# Changes at the interface of a nanobody and an AbrB/MazE/SpoVT family domain

The surface that the nanobody covers on its target, an AbrB/MazE/SpoVT family DNA-binding domain-containing protein from the TACK group, spans a helical region, a short strand and adjoining loops. All structures and outcomes here come from computation, and none has been tested in the laboratory.

Target sequence: MREIPVRKVEKTIRIPKDINEKIKALGLKKEIKYMRKELIDCPLYKREVSPIYCLVCPYFLRRIKGVIHCKYDG

Starting nanobody sequence: QVQLVESGGGLVQAGDSLRLACAASGITSSIDFMGWFRQAPGKEREYIARILIGSGRAYYADSVKGRYTISRDNAKNTAYLQMNSLKPEDTANYYCAAVVIDEDDTSLDLEYYWGQGTQVTVSS

Folding the sequences together gives this model.
Amino acid sequence: MREIPVRKVEKTIRIPKDINEKIKALGLKKEIKYMRKELIDCPLYKREVSPIYCLVCPYFLRRIKGVIHCKYDG
Amino acid sequence: QVQLVESGGGLVQAGDSLRLACAASGITSSIDFMGWFRQAPGKEREYIARILIGSGRAYYADSVKGRYTISRDNAKNTAYLQMNSLKPEDTANYYCAAVVIDEDDTSLDLEYYWGQGTQVTVSS
């Protein structure tokens, strides 16, 4: 399990269309409002992404006190 | 804190229906929503449906919309997934999740609890 700190940023982070469509279909609009100005260093994508990706990610375990717990082990 | 047991999986023919159940136990009064994911052989787990426990409002991924119905029985702490018009492509291990949300004005905490899965196999 990895602990991935969430970083606050000053600008709204764009979400790819495919991720945004999953968020809309699953009605997760309330949850994403807390994450619009945040980034994480994602071990799966090997780059900075919004923690919104985690809401539809198979490796997401929890978000506690600004830390993502992720079970990706690659 | 929360334990989940899925049931109702099995081997069926294309066009058949199945109903999956996910029974929650433990500290169940804190559950905000329950959902279903599936994982087909060689593929990543897909989020397919969720239901808000308080309101009963349901949401679906486009891949299952119109064929699947999620419901809940709050007295039994159980969510159900009714799957109709099953196709061989629906063959997967189906996982239930229960989610506890803790939020304030500036932050949101999410805890996911997972079941062990129930296999659905749809033959052609």
């Amino acid at each position: 399990m990895r602990e991935i700190p969430v970083r606050k940023v000053e600008k709204t982070i764009r979400i790819p269309k495919d991720i945004n469509e999953k968020i809309k279909a699953l009605g997760l609009k309330k949850e994403i409002k807390y994450m619009r100005k945040e980034l994480i260093d994602c071990p799966l994508y090997k780059r900075e992404v919004s923690p919104i990706y985690c809401l539809v990610c198979p490796y997401f375990l929890r978000r506690i006190k600004g830390v993502i717990h992720c079970k990706y082990d690659g | 804190q929360v334990q989940l047991v899925e049931s109702g999986g099995g081997l069926v023919q294309a066009g058949d229906s199945l109903r999956l159940a996910c029974a929650a136990s433990g500290i169940t009064s804190s559950i905000d929503f329950m959902g279903w994911f599936r994982q087909a052989p060689g593929k990543e787990r897909e989020y397919i449906a969720r239901i808000l426990i308080g309101s009963g409002r349901a949401y679906y991924a486009d891949s299952v919309k119109g064929r699947y119905t999620i419901s809940r029985d709050n007295a039994k702490n159980t969510a159900y997934l009714q799957m109709n018009s099953l196709k061989p492509e629906d063959t997967a291990n189906y996982y239930c999740a229960a989610v506890v949300i803790d939020e304030d004005d500036t932050s949101l905490d999410l805890e996911y609890y997972w079941g062990q899965g129930t296999q659905v196999t749809v033959s052609s």

Numbering is sequential along each chain and follows no antibody scheme. Every change is in the nanobody, and each mutant is built on and compared with the running best, initially the starting design.

## Phenylalanine 33 to isoleucine and tyrosine 112 to phenylalanine

Phe33 in CDR1 grazes target Glu31, while Tyr112 in CDR3 rests against target Phe60 and Leu61 and shares a backbone hydrogen bond with the latter. The mutant is predicted to bind worse. It cannot be placed reliably on the target, so the loss of the ring at 33 and of the hydroxyl at 112 are both possible causes.

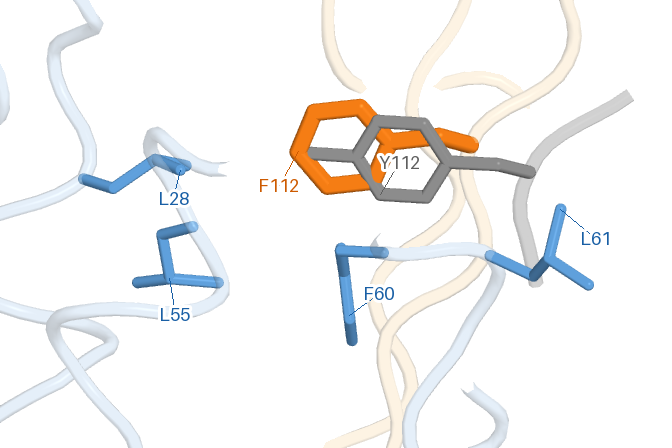
Tyrosine 112 to phenylalanine near target Phe60 and Leu61, with the old side chain gray, the new one orange and target residues blue. These views use one predicted model apiece and draw its polar contacts as dashes; only those that persist from model to model count as bonds in the text.

## Leucine 108 to tyrosine and leucine 110 to proline

These CDR3 leucines touch target Tyr34 and Phe60, respectively, and both hydrogen-bond through their backbones to target Arg63. The pair of changes is expected to reduce affinity greatly, and no dependable complex emerges. Proline lacks an amide hydrogen and may disrupt the backbone pairing, though the bulky tyrosine could also contribute.

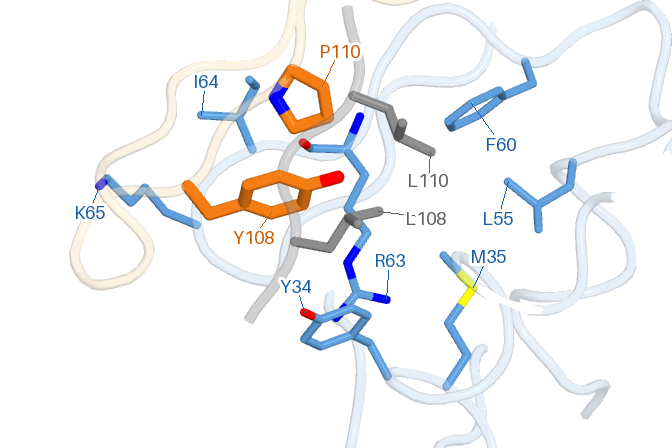
Leucine 108 to tyrosine and leucine 110 to proline, overlaid on the earlier pose near target Tyr34, Phe60 and Arg63.

## Leucine 108 to isoleucine

Leu108, which lies against target Tyr34 and bonds to Arg63, now changes alone. This mutant is predicted to bind better and becomes the running best. Ile108 keeps both interactions and adds side-chain contact with target Glu31 and Arg63. Branching nearer the backbone probably suits this space between helix and strand.

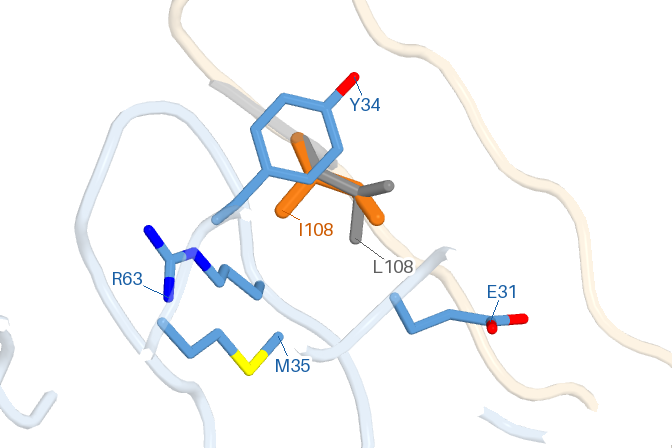
Leucine 108 to isoleucine among target Glu31, Tyr34 and Arg63.

## Tyrosine 59 to arginine and isoleucine 101 to leucine

Tyr59 in CDR2 covers target Leu26 and Gly27, and Ile101 in CDR3 touches target Glu31. The result is predicted to bind worse. Leu101 still meets Glu31, but Arg59 shifts to target Ala25, and nanobody Arg50 loses its hydrogen bond to Gly27. Losing the flat ring may matter, although neither change is isolated.

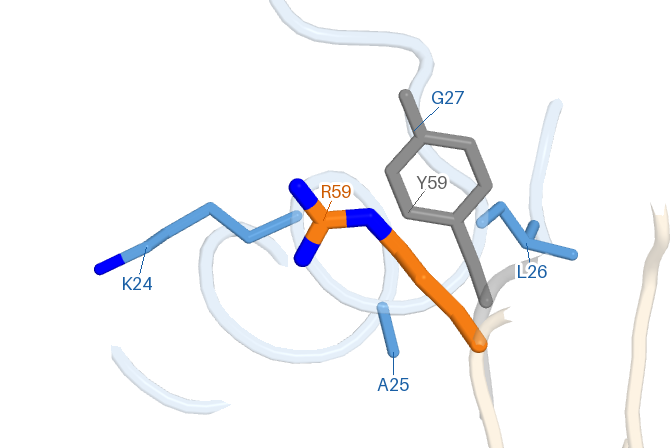
Tyrosine 59 to arginine beside target Ala25, Leu26 and Gly27.

## Tyrosine 59 to isoleucine and aspartate 109 to serine

Tyr59 sits over target Leu26 and Gly27. Asp109 in CDR3 touches target Arg63 and Ile64 and hydrogen-bonds to the backbone of Lys65. Together the changes are expected to reduce affinity sharply, and the binding geometry becomes uncertain. Isoleucine offers no flat face and serine may be too short for the bond, so either could be responsible.

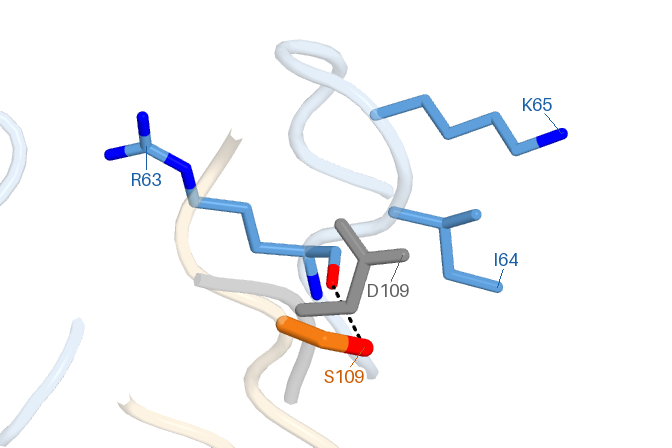
Aspartate 109 to serine next to target Arg63, Ile64 and Lys65.

## Isoleucine 108 to valine

Ile108 contacts target Glu31, Tyr34 and Arg63. With valine, the nanobody is predicted to bind worse. The backbone bond to Arg63 survives, but the side chain reaches only Tyr34, suggesting that branching is insufficient without isoleucine's extra carbon.

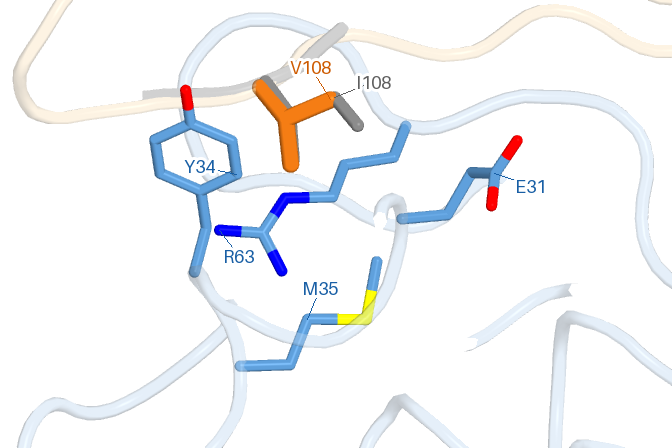
Isoleucine 108 to valine among target Glu31, Tyr34 and Arg63.

## Arginine 50 to methionine

Arg50 in CDR2 forms a salt bridge with target Glu31, hydrogen-bonds to the backbone of Leu26 and Gly27, and touches Leu28. The mutant is predicted to bind far worse, with no reliable position on the target. Methionine is long but uncharged and its side chain donates no hydrogen bonds, which likely explains the loss.

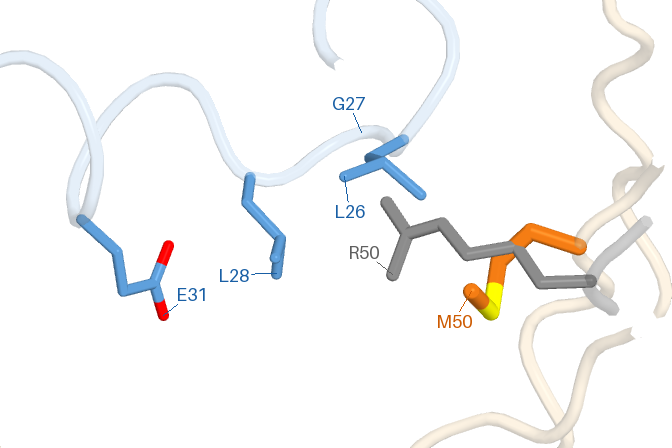
Arginine 50 to methionine near target Leu26, Gly27, Leu28 and Glu31.

## Serine 107 to aspartate

Ser107 in CDR3 makes only marginal contact with target Tyr34. The change is expected to enhance affinity and is carried forward. Asp107 forms a salt bridge with target Arg63, which apparently outweighs repulsion from target Glu38 nearby.

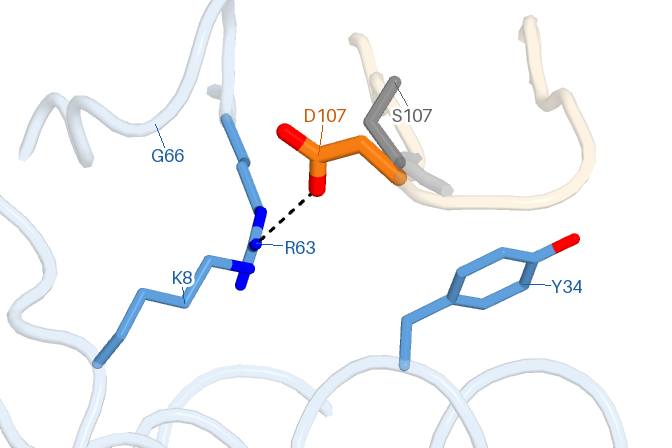
Serine 107 to aspartate near target Tyr34 and Arg63.

## Phenylalanine 33 to tyrosine and aspartate 105 to arginine

Phe33 brushes target Leu28 and Glu31, and Asp105 in CDR3 lightly touches target Tyr34. The mutant is predicted to bind better, and both changes join the running best. Tyr33 hydrogen-bonds to Glu31, while Arg105 remains peripheral. CDR3 also rearranges: Thr106 gains a backbone bond to target Lys8, and Tyr112 loses its bond to target Leu61. The new hydroxyl is a plausible contributor, but its effect is not isolated.

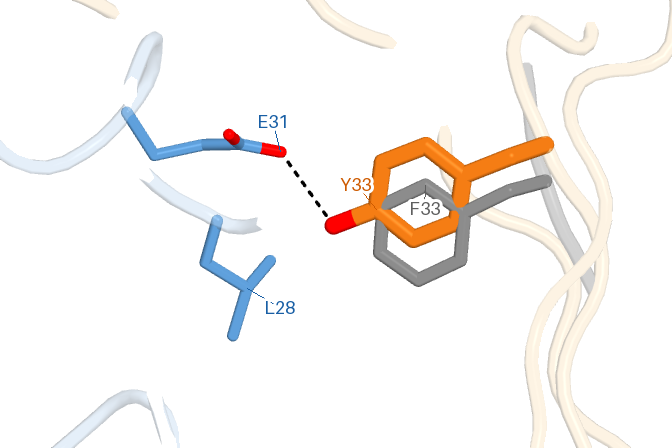
Phenylalanine 33 to tyrosine beside target Leu28 and Glu31.

## Arginine 50 to lysine and tyrosine 59 to phenylalanine

Arg50 engages target Leu26, Gly27, Leu28 and Glu31, while Tyr59 lies over Leu26 and Gly27. The combination is expected to enhance affinity and is retained. Lys50 keeps the salt bridge and hydrogen bonds but leaves Leu28, Phe59 preserves the ring's contacts, and Tyr33 now also leans on Glu31. The contacts do not clearly explain the gain.

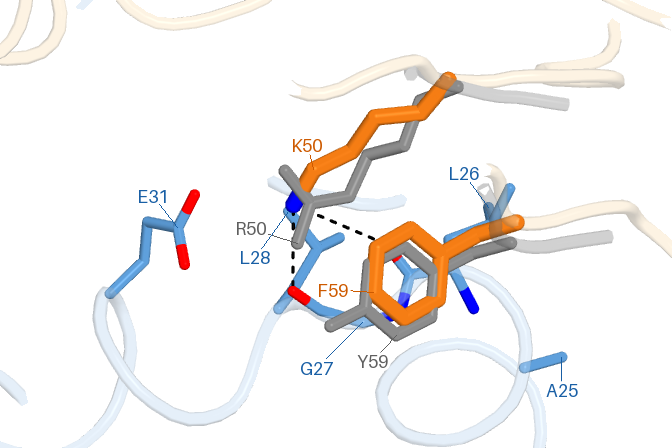
Arginine 50 to lysine and tyrosine 59 to phenylalanine near target Leu26, Gly27 and Glu31.

## Tyrosine 33 to phenylalanine and aspartate 107 to tyrosine

Tyr33 hydrogen-bonds to target Glu31, and Asp107 pairs with target Arg63. This mutant is predicted to bind much worse and yields no trustworthy complex. Neither new side chain can make its predecessor's polar interaction, and the two losses may compound.

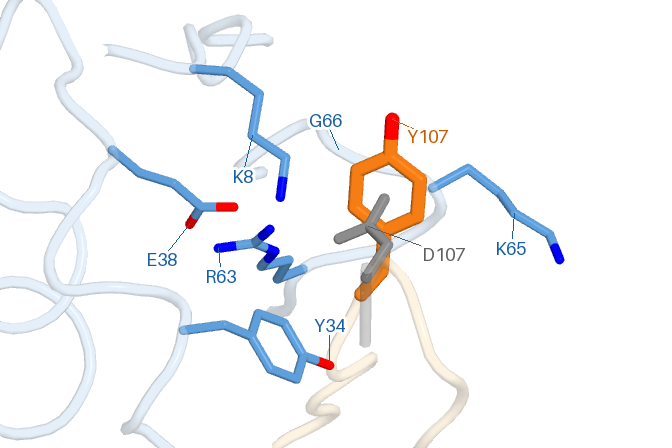
Aspartate 107 to tyrosine near target Tyr34, Glu38 and Arg63.

## Tyrosine 33 to arginine and leucine 110 to arginine

Both residues now touch target Glu31, and Leu110 also pairs with the backbone of target Arg63. The two arginines are expected to reduce affinity severely, leaving the nanobody's placement unresolved. Although Glu31 is acidic, long cations may crowd this site or be repelled by target Lys30 and Arg63.

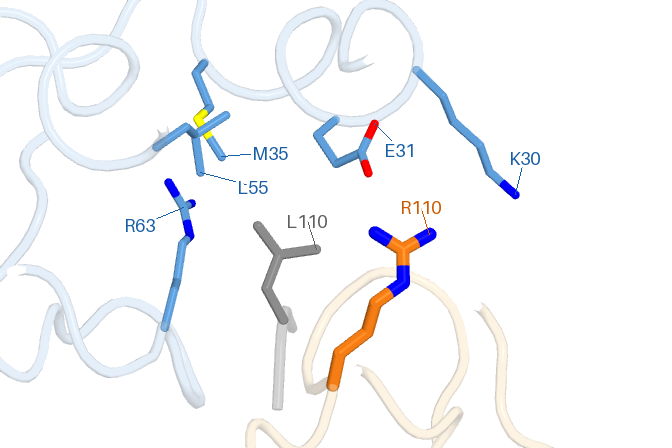
Leucine 110 to arginine, overlaid on the earlier pose near target Lys30, Glu31 and Arg63.

## Phenylalanine 59 to methionine

Phe59 spans target Leu26 and Gly27. The methionine mutant is predicted to bind worse. Met59 holds Leu26 but loses Gly27, and some contacts shift elsewhere. A flat ring probably covers the exposed glycine backbone more effectively than a flexible chain.

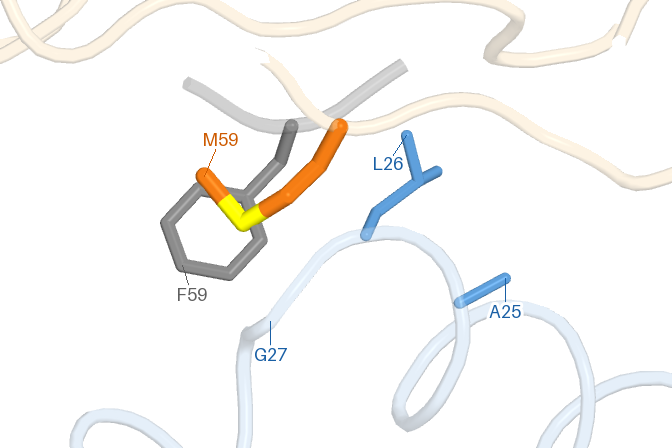
Phenylalanine 59 to methionine beside target Leu26 and Gly27.

## Glutamate 103 to aspartate and isoleucine 108 to leucine

Glu103 in CDR3 forms a salt bridge with target Lys30 and hydrogen-bonds to Tyr34, while Ile108 touches target Glu31 and Tyr34. Predicted binding is far worse. Asp103 keeps Tyr34 but switches to target Lys33, and Leu108 retains isoleucine's partners. These modest shifts do not explain so large a drop, although leucine also trailed isoleucine in the earlier single change.

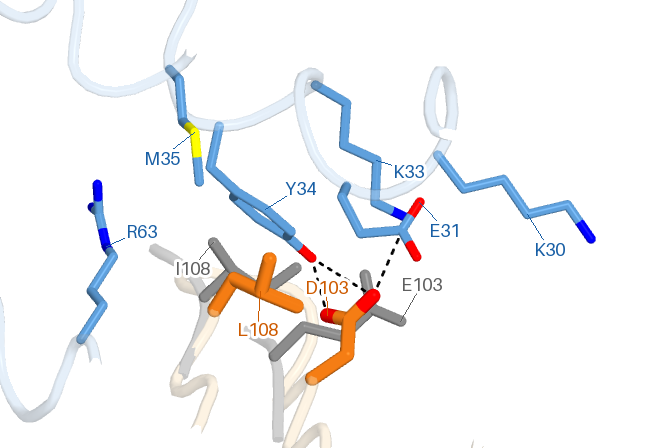
Glutamate 103 to aspartate and isoleucine 108 to leucine near target Lys30, Glu31, Lys33 and Tyr34.

## Lysine 50 to tyrosine and tyrosine 112 to tryptophan

Lys50 bonds to target Leu26, Gly27 and Glu31, and Tyr112 now rests against target Phe60 and Arg62. These changes are expected to reduce affinity greatly, and no convincing arrangement is found. Losing the charge at 50 is a likely factor, as with methionine, but tryptophan's bulk may add to it.

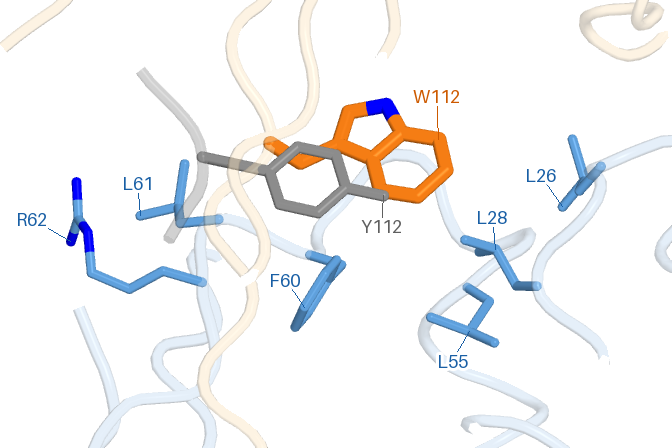
Tyrosine 112 to tryptophan near target Phe60, Leu61 and Arg62.

## Phenylalanine 59 to glutamate

Phe59 again starts out covering target Leu26 and Gly27. With glutamate, the nanobody is predicted to bind far worse. Glu59 makes no lasting contact with the target, probably because this uncharged patch offers a carboxylate nothing to replace its surrounding water.

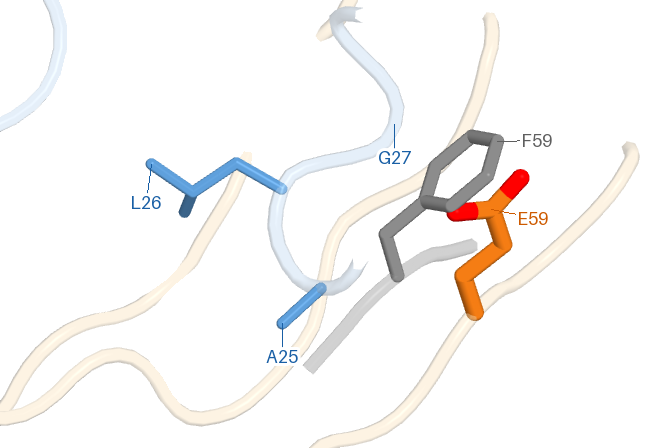
Phenylalanine 59 to glutamate beside target Ala25, Leu26 and Gly27.

## The overall best design

The best design carries Tyr33, Lys50, Phe59, Arg105, Asp107 and Ile108. It is predicted to bind far better than the starting nanobody, and its interface is modelled with confidence.

Final sequence: QVQLVESGGGLVQAGDSLRLACAASGITSSIDYMGWFRQAPGKEREYIAKILIGSGRAFYADSVKGRYTISRDNAKNTAYLQMNSLKPEDTANYYCAAVVIDEDRTDIDLEYYWGQGTQVTVSS

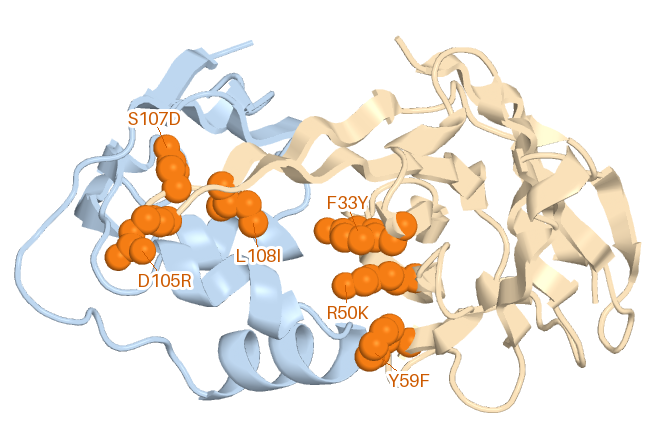
The final complex, with the target pale blue, the nanobody pale orange and side chains that differ from the start as orange spheres.

## What this target wants from a binder

On the helical side, the predictions favor a cation at nanobody position 50, serving target Glu31 and the backbone of Leu26 and Gly27, and an aromatic ring at 59 to cover the latter two. Tyr33 adds a hydrogen bond to Glu31, and Glu103 engages target Lys30 and Tyr34, although neither is tested alone.

Along the strand, the predictions favor aspartate at 107 opposite target Arg63 and isoleucine at 108 over leucine or valine. Nanobody Asp109, Leu110 and Tyr112 continue the contact across target Phe60 to Lys65, and framework Arg45 hydrogen-bonds to the backbone of the adjoining target loop.

The predictions disfavor an uncharged residue at 50, a flexible or acidic one at 59, and a shorter one at 108. Proline or arginine at 110 and replacements at 103, 109 or 112 also warrant caution, though that evidence comes only from paired changes.